The target is a thioredoxin domain-containing protein from Hymenobacter, possibly just one domain of it.

Target sequence: MPLTTVLPDSSPAAEATVLLVLLPPVGTAQPVRAATLAALQALQQRLGSVIRVLTVDEGSYPVVVRSFAPVDLPAFVLVRRGVELWRQQGLPEGEFIVAELLSKLAPPGAAEPAAG

The starting binder is a helical minibinder of 68 residues: SNEIEKEKKKAEEIFEEVVEKNSKASKEFLEKLLKIHEEYLKKILSKGLKSFIVYLLLMAEEAEEKKQ

A model of the two together, with the target as the first chain:
């Protein structure tokens, strides 16, 4: 791995779970943008290697951001293997967010398929 | 169908945007982006647009980090 880039069909990106953070352009909504960025470093640390936090700035990548059709920015989109598992407008706050994000990665239907 | 053609067109627009924003990157990086685009087109029905976008963005970030 360190000597050779991963192969396309077995790349870490294809298996990565990513939390996309769609940001308004620099200079737009600066207090909200700054608060969001300040929170992301701690969020990444709490998520460890399970979820990679990736920022996408609308000023730099407007077509990419629009392809997710966010209602407003900043927006958060959890993606795993091409499947969107969760999204939210605005900075998710509180100590609950990490548990919520990790819960989206649990296998469907817990260990016991009880009464439906 | 119209849904598949719309996704292909969005993928092309996204690919062009990523290439343009990274146009100062090395020739080797640009060749890797082209390979990712080709693989997506071959697998469009099985992987979906969101997987393609995430892959492109992660590769762009890795290339930026390996720039020394």
């Amino acid at each position: 791995m360190p000597l050779t880039t991963v192969l396309p069909d077995s790349s870490p990106a294809a298996e990565a779970t990513v939390l996309l953070v769609l940001l308004p352009p620099v200079g737009t909504a600066q207090p909200v943008r700054a608060a969001t960025l300040a929170a992301l470093q701690a969020l990444q640390q709490r998520l460890g290697s399970v979820i990679r936090v990736l920022t996408v700035d609308e000023g730099s990548y407007p077509v990419v951001v629009r392809s997710f059709a966010p209602v407003d920015l900043p927006a958060f989109v959890l993606v795993r293997r091409g499947v969107e598992l969760w999204r939210q407008q605005g900075l998710p706050e509180g100590e609950f967010i990490v548990a919520e994000l990790l819960s989206k990665l649990a296998p469907p239907g817990a260990a016991e398929p009880a009464a439906g | 169908s119209n849904e598949i053609e719309k996704e292909k067109k969005k993928a092309e627009e996204i690919f062009e945007e990523v290439v343009e924003k990274n146009s100062k990157a090395s020739k080797e990086f640009l060749e890797k982006l082209l390979k990712i685009h080709e693989e997506y087109l071959k697998k469009i029905l099985s992987k979906g647009l969101k997987s393609f976008i995430v892959y492109l963005l992660l590769m762009a970030e890795e290339a930026e980090e390996k720039k020394q």

The target's site combines strand residues (V18, L20, R52, L54, V56, V79, E84), helical residues (A13, P62, V63, V64, S67, F68) and loop residues (A16, S60, Y61, G82). The binder's first helix meets the target's S60–V64 stretch, while its third lies across the strands. Every structure and outcome here is computed, and none is measured. Each candidate is compared with the reference, the best design so far, initially the starting binder. Mutations always refer to the binder.

## Candidate 1

Once E17→W, L57→Y and L58→M are introduced, the predicted interaction weakens. In the reference, binder E17 hydrogen-bonds to the backbone of target V63 and V64, while the two leucines pack around target L54. Tryptophan cannot accept those bonds, and tyrosine may crowd the interface, but the candidate has no reliable pose to confirm either idea.

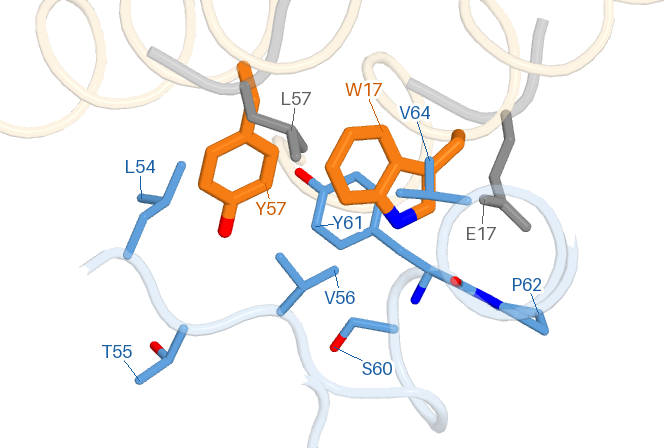
E17→W and L57→Y laid onto the reference pose near target L54, Y61, P62 and V64, with old side chains gray, new ones orange and target residues blue. Each close-up shows one of several predicted models, with close polar atoms joined by dashes; the text goes by what most predictions agree on, which may be fewer bonds.

## Candidate 2

Due to E17→D and Y55→H, the modelled interaction is undermined, and the binder's placement becomes uncertain. Aspartate keeps the charge but may be too short to reach the target backbone. Histidine replaces a tyrosine that rests on target P8, S11 and A13 and hydrogen-bonds to S11. Either change could be responsible.

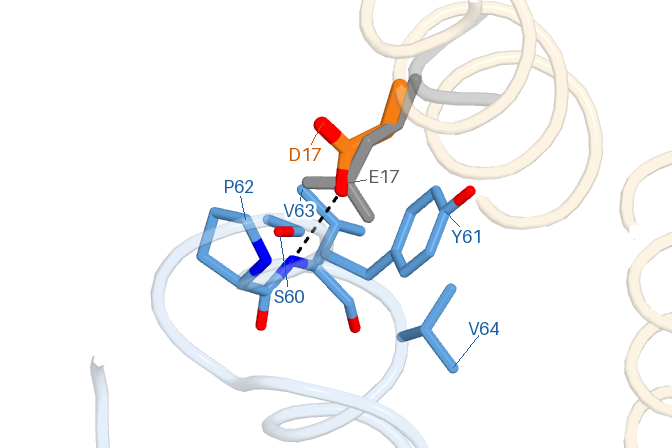
E17→D beside target Y61, P62, V63 and V64.

## Candidate 3

I14→V, N22→Q and V54→A, applied together, yield a binder predicted to be about equivalent to the reference. Binder V14 grazes target V63, V64 and S67 as isoleucine does, and Q22 preserves the hydrogen bond to target Y61. Binder A54 keeps target V79 but loses target V18, and binder K50 stops packing against target E84. These losses appear tolerable, but the reference stays.

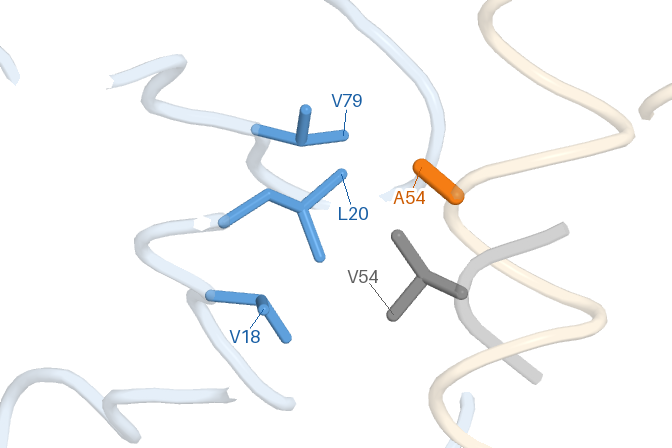
V54→A beside target V18, L20 and V79.

## Candidate 4

On this prediction, I14→W and L57→P would make binding much weaker. No dependable pose emerges. Proline removes a leucine that contacts target L54 and Y61, and probably disrupts the third helix because it lacks a backbone NH. Tryptophan also adds considerable bulk at position 14.

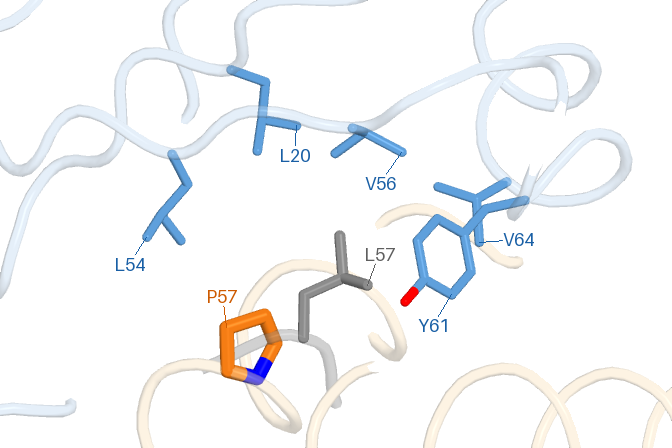
L57→P near target L54, V56, Y61 and V64.

## Candidate 5

Once K47→N and L58→D are introduced, the computed interaction weakens and the binding mode is unresolved. Binder K47 only brushes target G82, whereas L58 packs against target A13, R52 and L54. Putting a carboxylate in that largely nonpolar spot seems the likelier cost, despite the nearby arginine.

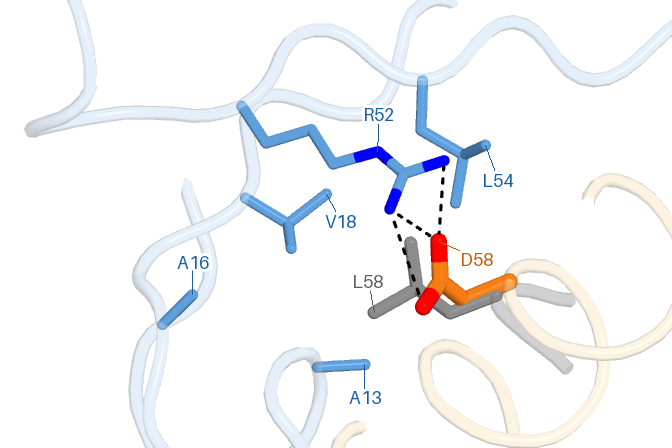
L58→D near target A13, V18, R52 and L54.

## Candidate 6

Due to V18→R and N22→F, the predicted interaction is undermined. Both original residues engage target Y61, the valine by packing and the asparagine by a hydrogen bond. Phenylalanine cannot make that bond, and arginine is long and charged, although where either would sit is unclear.

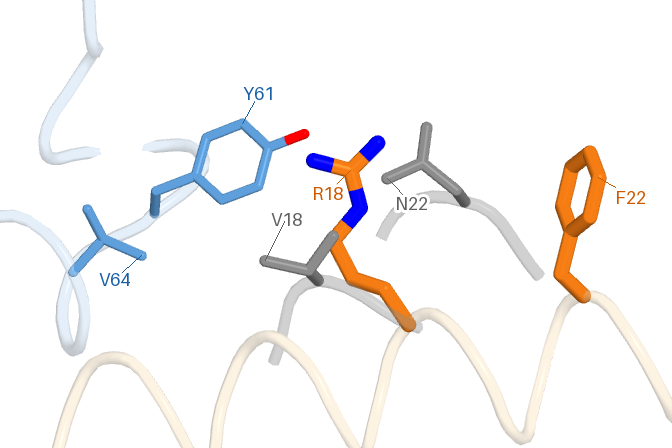
V18→R and N22→F laid onto the reference pose near target Y61 and V64.

## Candidate 7

I14→W and I53→V, applied to the reference, yield a looser binder in the model, with no trustworthy placement. Tryptophan may be too large beside target V63, V64 and S67. Valine shortens the side chain that meets target F68, so the blame cannot be assigned to one position.

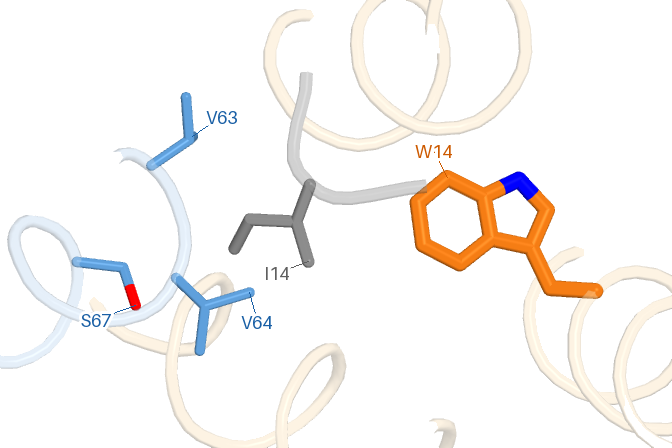
I14→W laid onto the reference pose near target V63, V64 and S67.

## Candidate 8

On this prediction, E17→Y, L57→I and L58→M would make binding weaker. The leucine replacements remain hydrophobic but change the shapes offered to target L54. Tyrosine removes the carboxylate that binds the target backbone, a plausible cause shared with candidate 1, though the pose is too uncertain to tell.

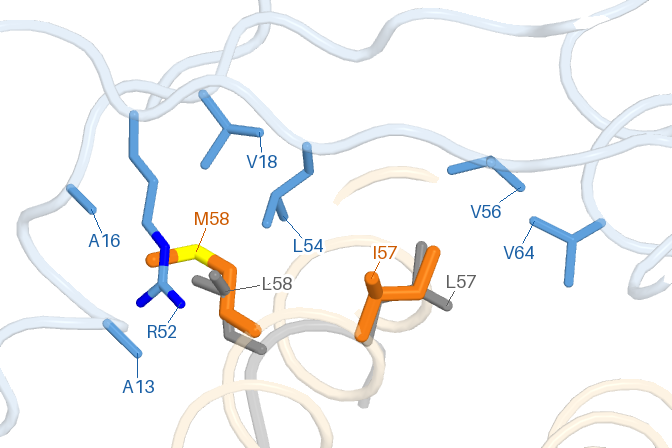
L58→M and L57→I near target A13, V18, L54, V56 and V64.

## Candidate 9

Once I53→L is introduced, the modelled interaction weakens and the binder no longer docks convincingly. This mutation stands alone. Leucine matches isoleucine in size and hydrophobicity but branches further from the backbone, which suggests that packing against target F68 depends on shape.

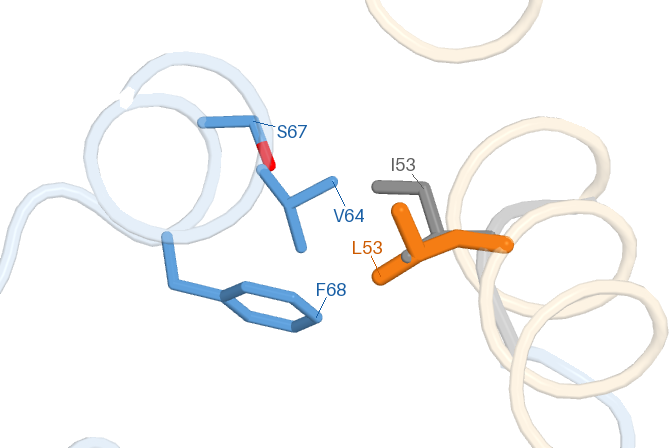
I53→L beside target V64, S67 and F68.

## Candidate 10

Due to E39→I, I53→Y and Y55→K, the computed interaction is undermined. Binder E39 and Y55 both touch target P8 in the reference, and the new contacts cannot be established. Given the previous candidate, a bulky tyrosine facing target F68 is a reasonable suspect.

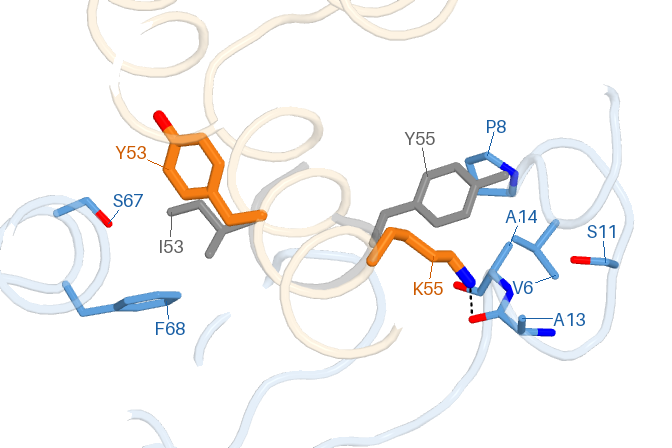
Y55→K and I53→Y near target P8, S11, A13 and F68.

## Candidate 11

I14→M and Y55→F, applied together, yield a binder expected to be looser, without a settled pose. Phenylalanine keeps the ring but lacks the hydroxyl for bonding to target S11, while methionine puts a longer chain near target V63 and V64. Their effects cannot be separated.

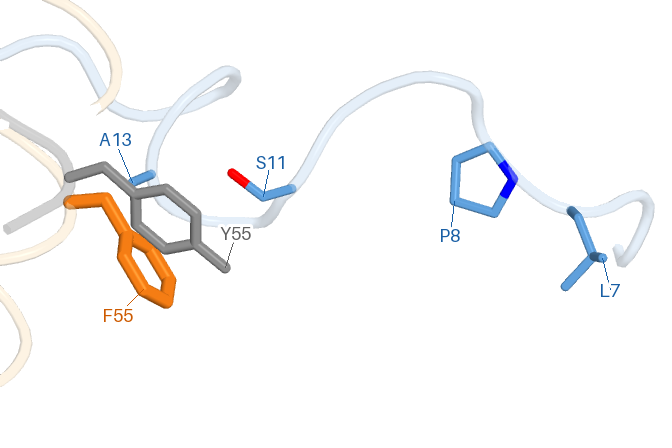
Y55→F beside target L7, P8, S11 and A13.

## Candidate 12

On this prediction, K47→I and Y55→S would make binding much stronger. Neither new residue keeps a lasting contact with the target: the light touch on target G82 goes, as do the tyrosine's packing and hydrogen bond. The contacts therefore do not explain the gain. A small residue at 55 may let the third helix seat better, or isoleucine may steady the preceding loop. Both mutations enter the reference.

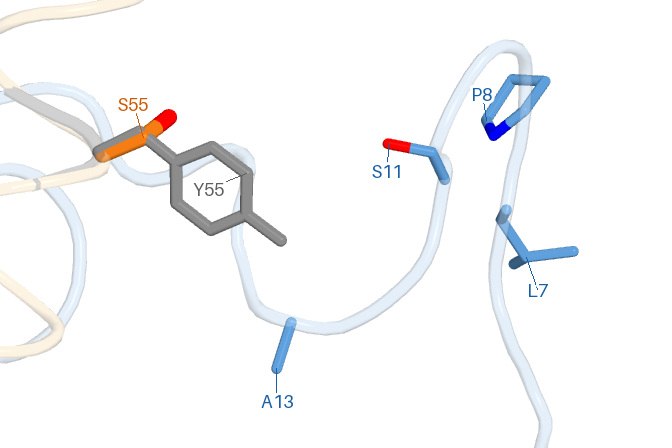
Y55→S near target L7, P8, S11 and A13.

## Candidate 13

Once S46→Q is introduced, the predicted interaction strengthens. This binder loop position has no persistent target contact before or after, so the benefit is presumably indirect, perhaps through the loop's conformation. Q46 is carried forward.

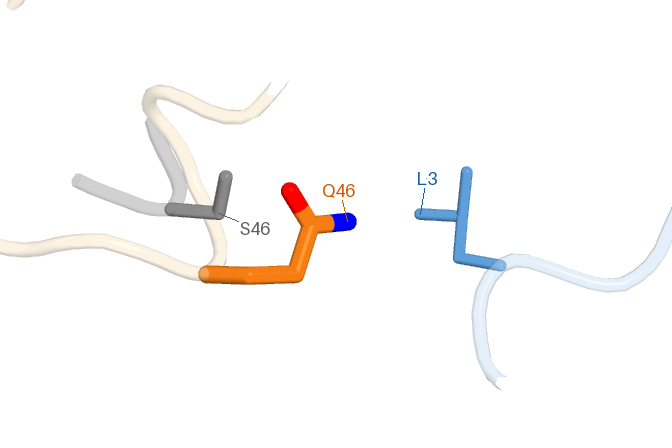
S46→Q with target L3.

## Candidate 14

Due to K10→R, the modelled interaction is severely undermined. The mutation conserves charge in the first helix, and neither side chain engages the target. Nothing in the contacts accounts for so large a drop, and the reference keeps its lysine.

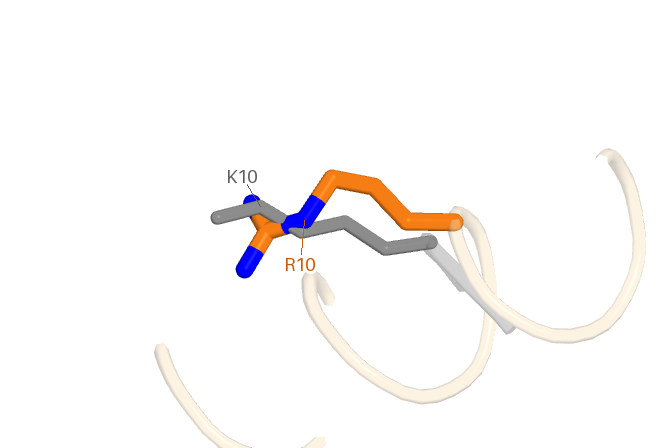
K10→R, with no target residue close enough to be drawn.

## Candidate 15

E3→R and S51→G, applied to the reference, yield a far looser binder in the calculation. Position 3 stays clear of the target, and position 51 still skims target G82. However, binder K50 loses its packing on G82 and comes close to the like-charged target R87. Glycine may loosen the third helix and permit this shift, though the charge reversal at position 3 could also contribute.

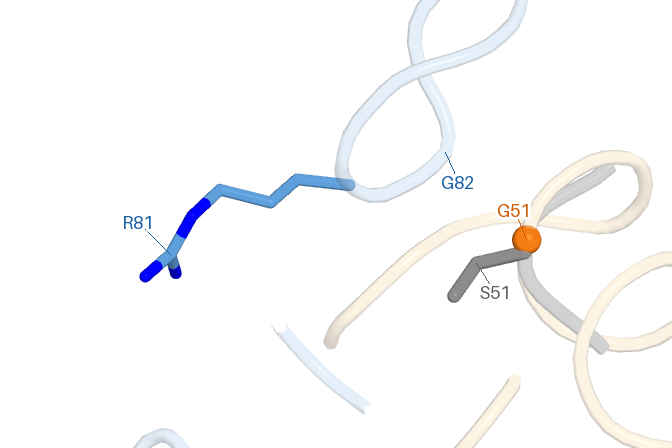
S51→G beside target R81 and G82.

## Candidate 16

On this prediction, E17→S, K43→I and V54→N would make binding much weaker, leaving no credible pose. Serine is probably too short for the bonds to the backbone of target V63 and V64, and asparagine brings a polar amide against target V18 and V79. Binder K43 has no regular target contact to lose.

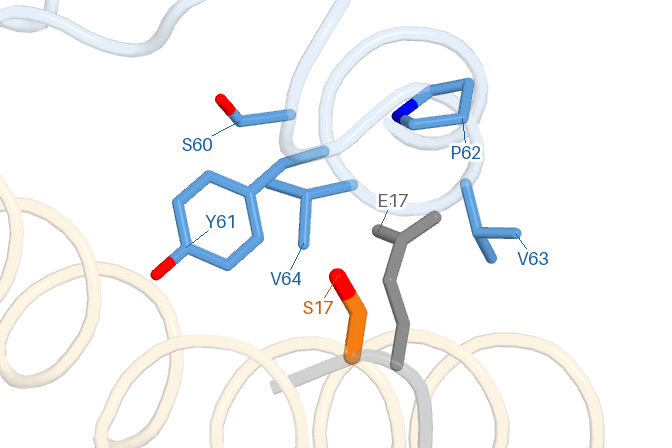
E17→S laid onto the reference pose near target Y61, P62, V63 and V64.

## Candidate 17

Once Q46→N and I53→V are introduced, the computed interaction weakens sharply and the docking becomes doubtful. Valine again trims the side chain facing target F68. Asparagine also replaces the glutamine that helped without touching the target, so both may matter.

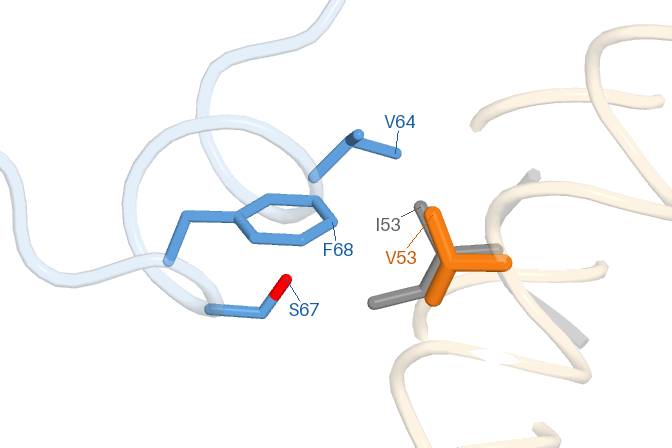
I53→V beside target V64, S67 and F68.

## Candidate 18

Due to S26→P, E39→N and A60→V, the predicted interaction is reinforced. Positions 26 and 39 make no sustained target contact in either design, and V60 only grazes target Y61, as alanine does. Proline may stiffen its loop, but the contacts single out no cause. All three mutations are kept.

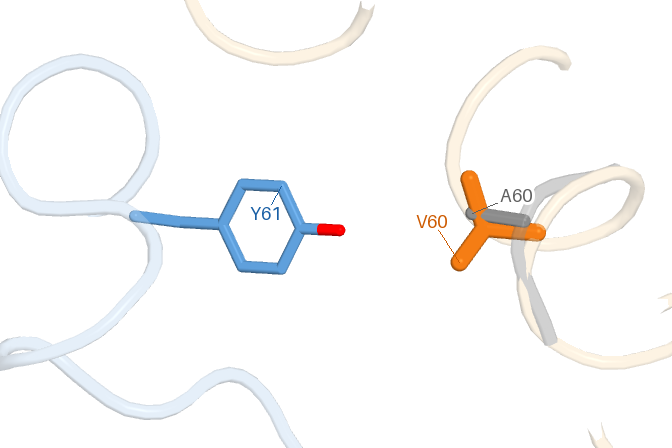
A60→V beside target Y61.

## The final design

Candidate 18 is the best overall, predicted to bind far better than the start and with a confidently modelled interface. It carries S26→P, E39→N, S46→Q, K47→I, Y55→S and A60→V.

Final sequence: SNEIEKEKKKAEEIFEEVVEKNSKAPKEFLEKLLKIHENYLKKILQIGLKSFIVSLLLMVEEAEEKKQ

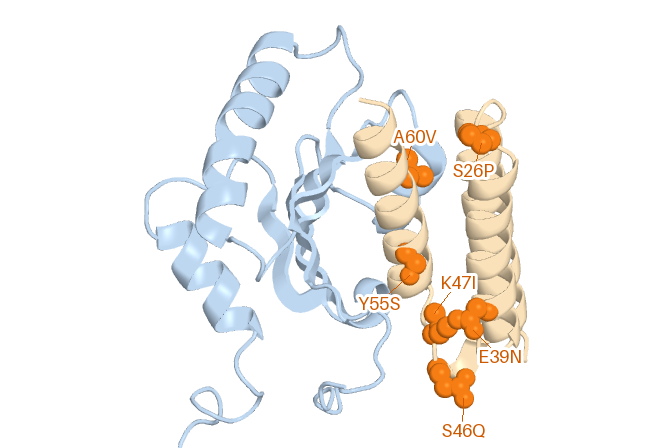
The final complex, with the target pale blue, the binder pale orange and side chains that differ from the start as orange spheres.

## What the target wants

On the binder's first helix, the predictions favor glutamate at 17, reaching the backbone of target V63 and V64. Every candidate replacing it fares worse, though always alongside other mutations. Binder V18, K21 and N22 surround target Y61, with an amide at 22 supplying a hydrogen bond; glutamine also appears acceptable there.

On the third helix, they favor aliphatic side chains flanked by charges. Binder I53 meets target F68, where even leucine is a poorer substitute. Binder V54 covers target V18 and V79, L57 now packs against target V56 and V64, and L58 against target A13, V18, R52 and L54. Binder K50 forms a salt bridge with target E84. Binder E61 now rests on target L54, leaving the salt bridge with target R52 to binder E65.

The predictions also favor S55 paired with I47, and Q46 in the loop, so the starting tyrosine's contacts appear dispensable. They argue against arginine at 10 and, less directly, against bulk at 14, proline or glycine in the third helix, and polar replacements at 54 or 58. Because the gains come from positions with little or no final target contact, the modelled preference is to preserve the central contacts and refine the residues around them.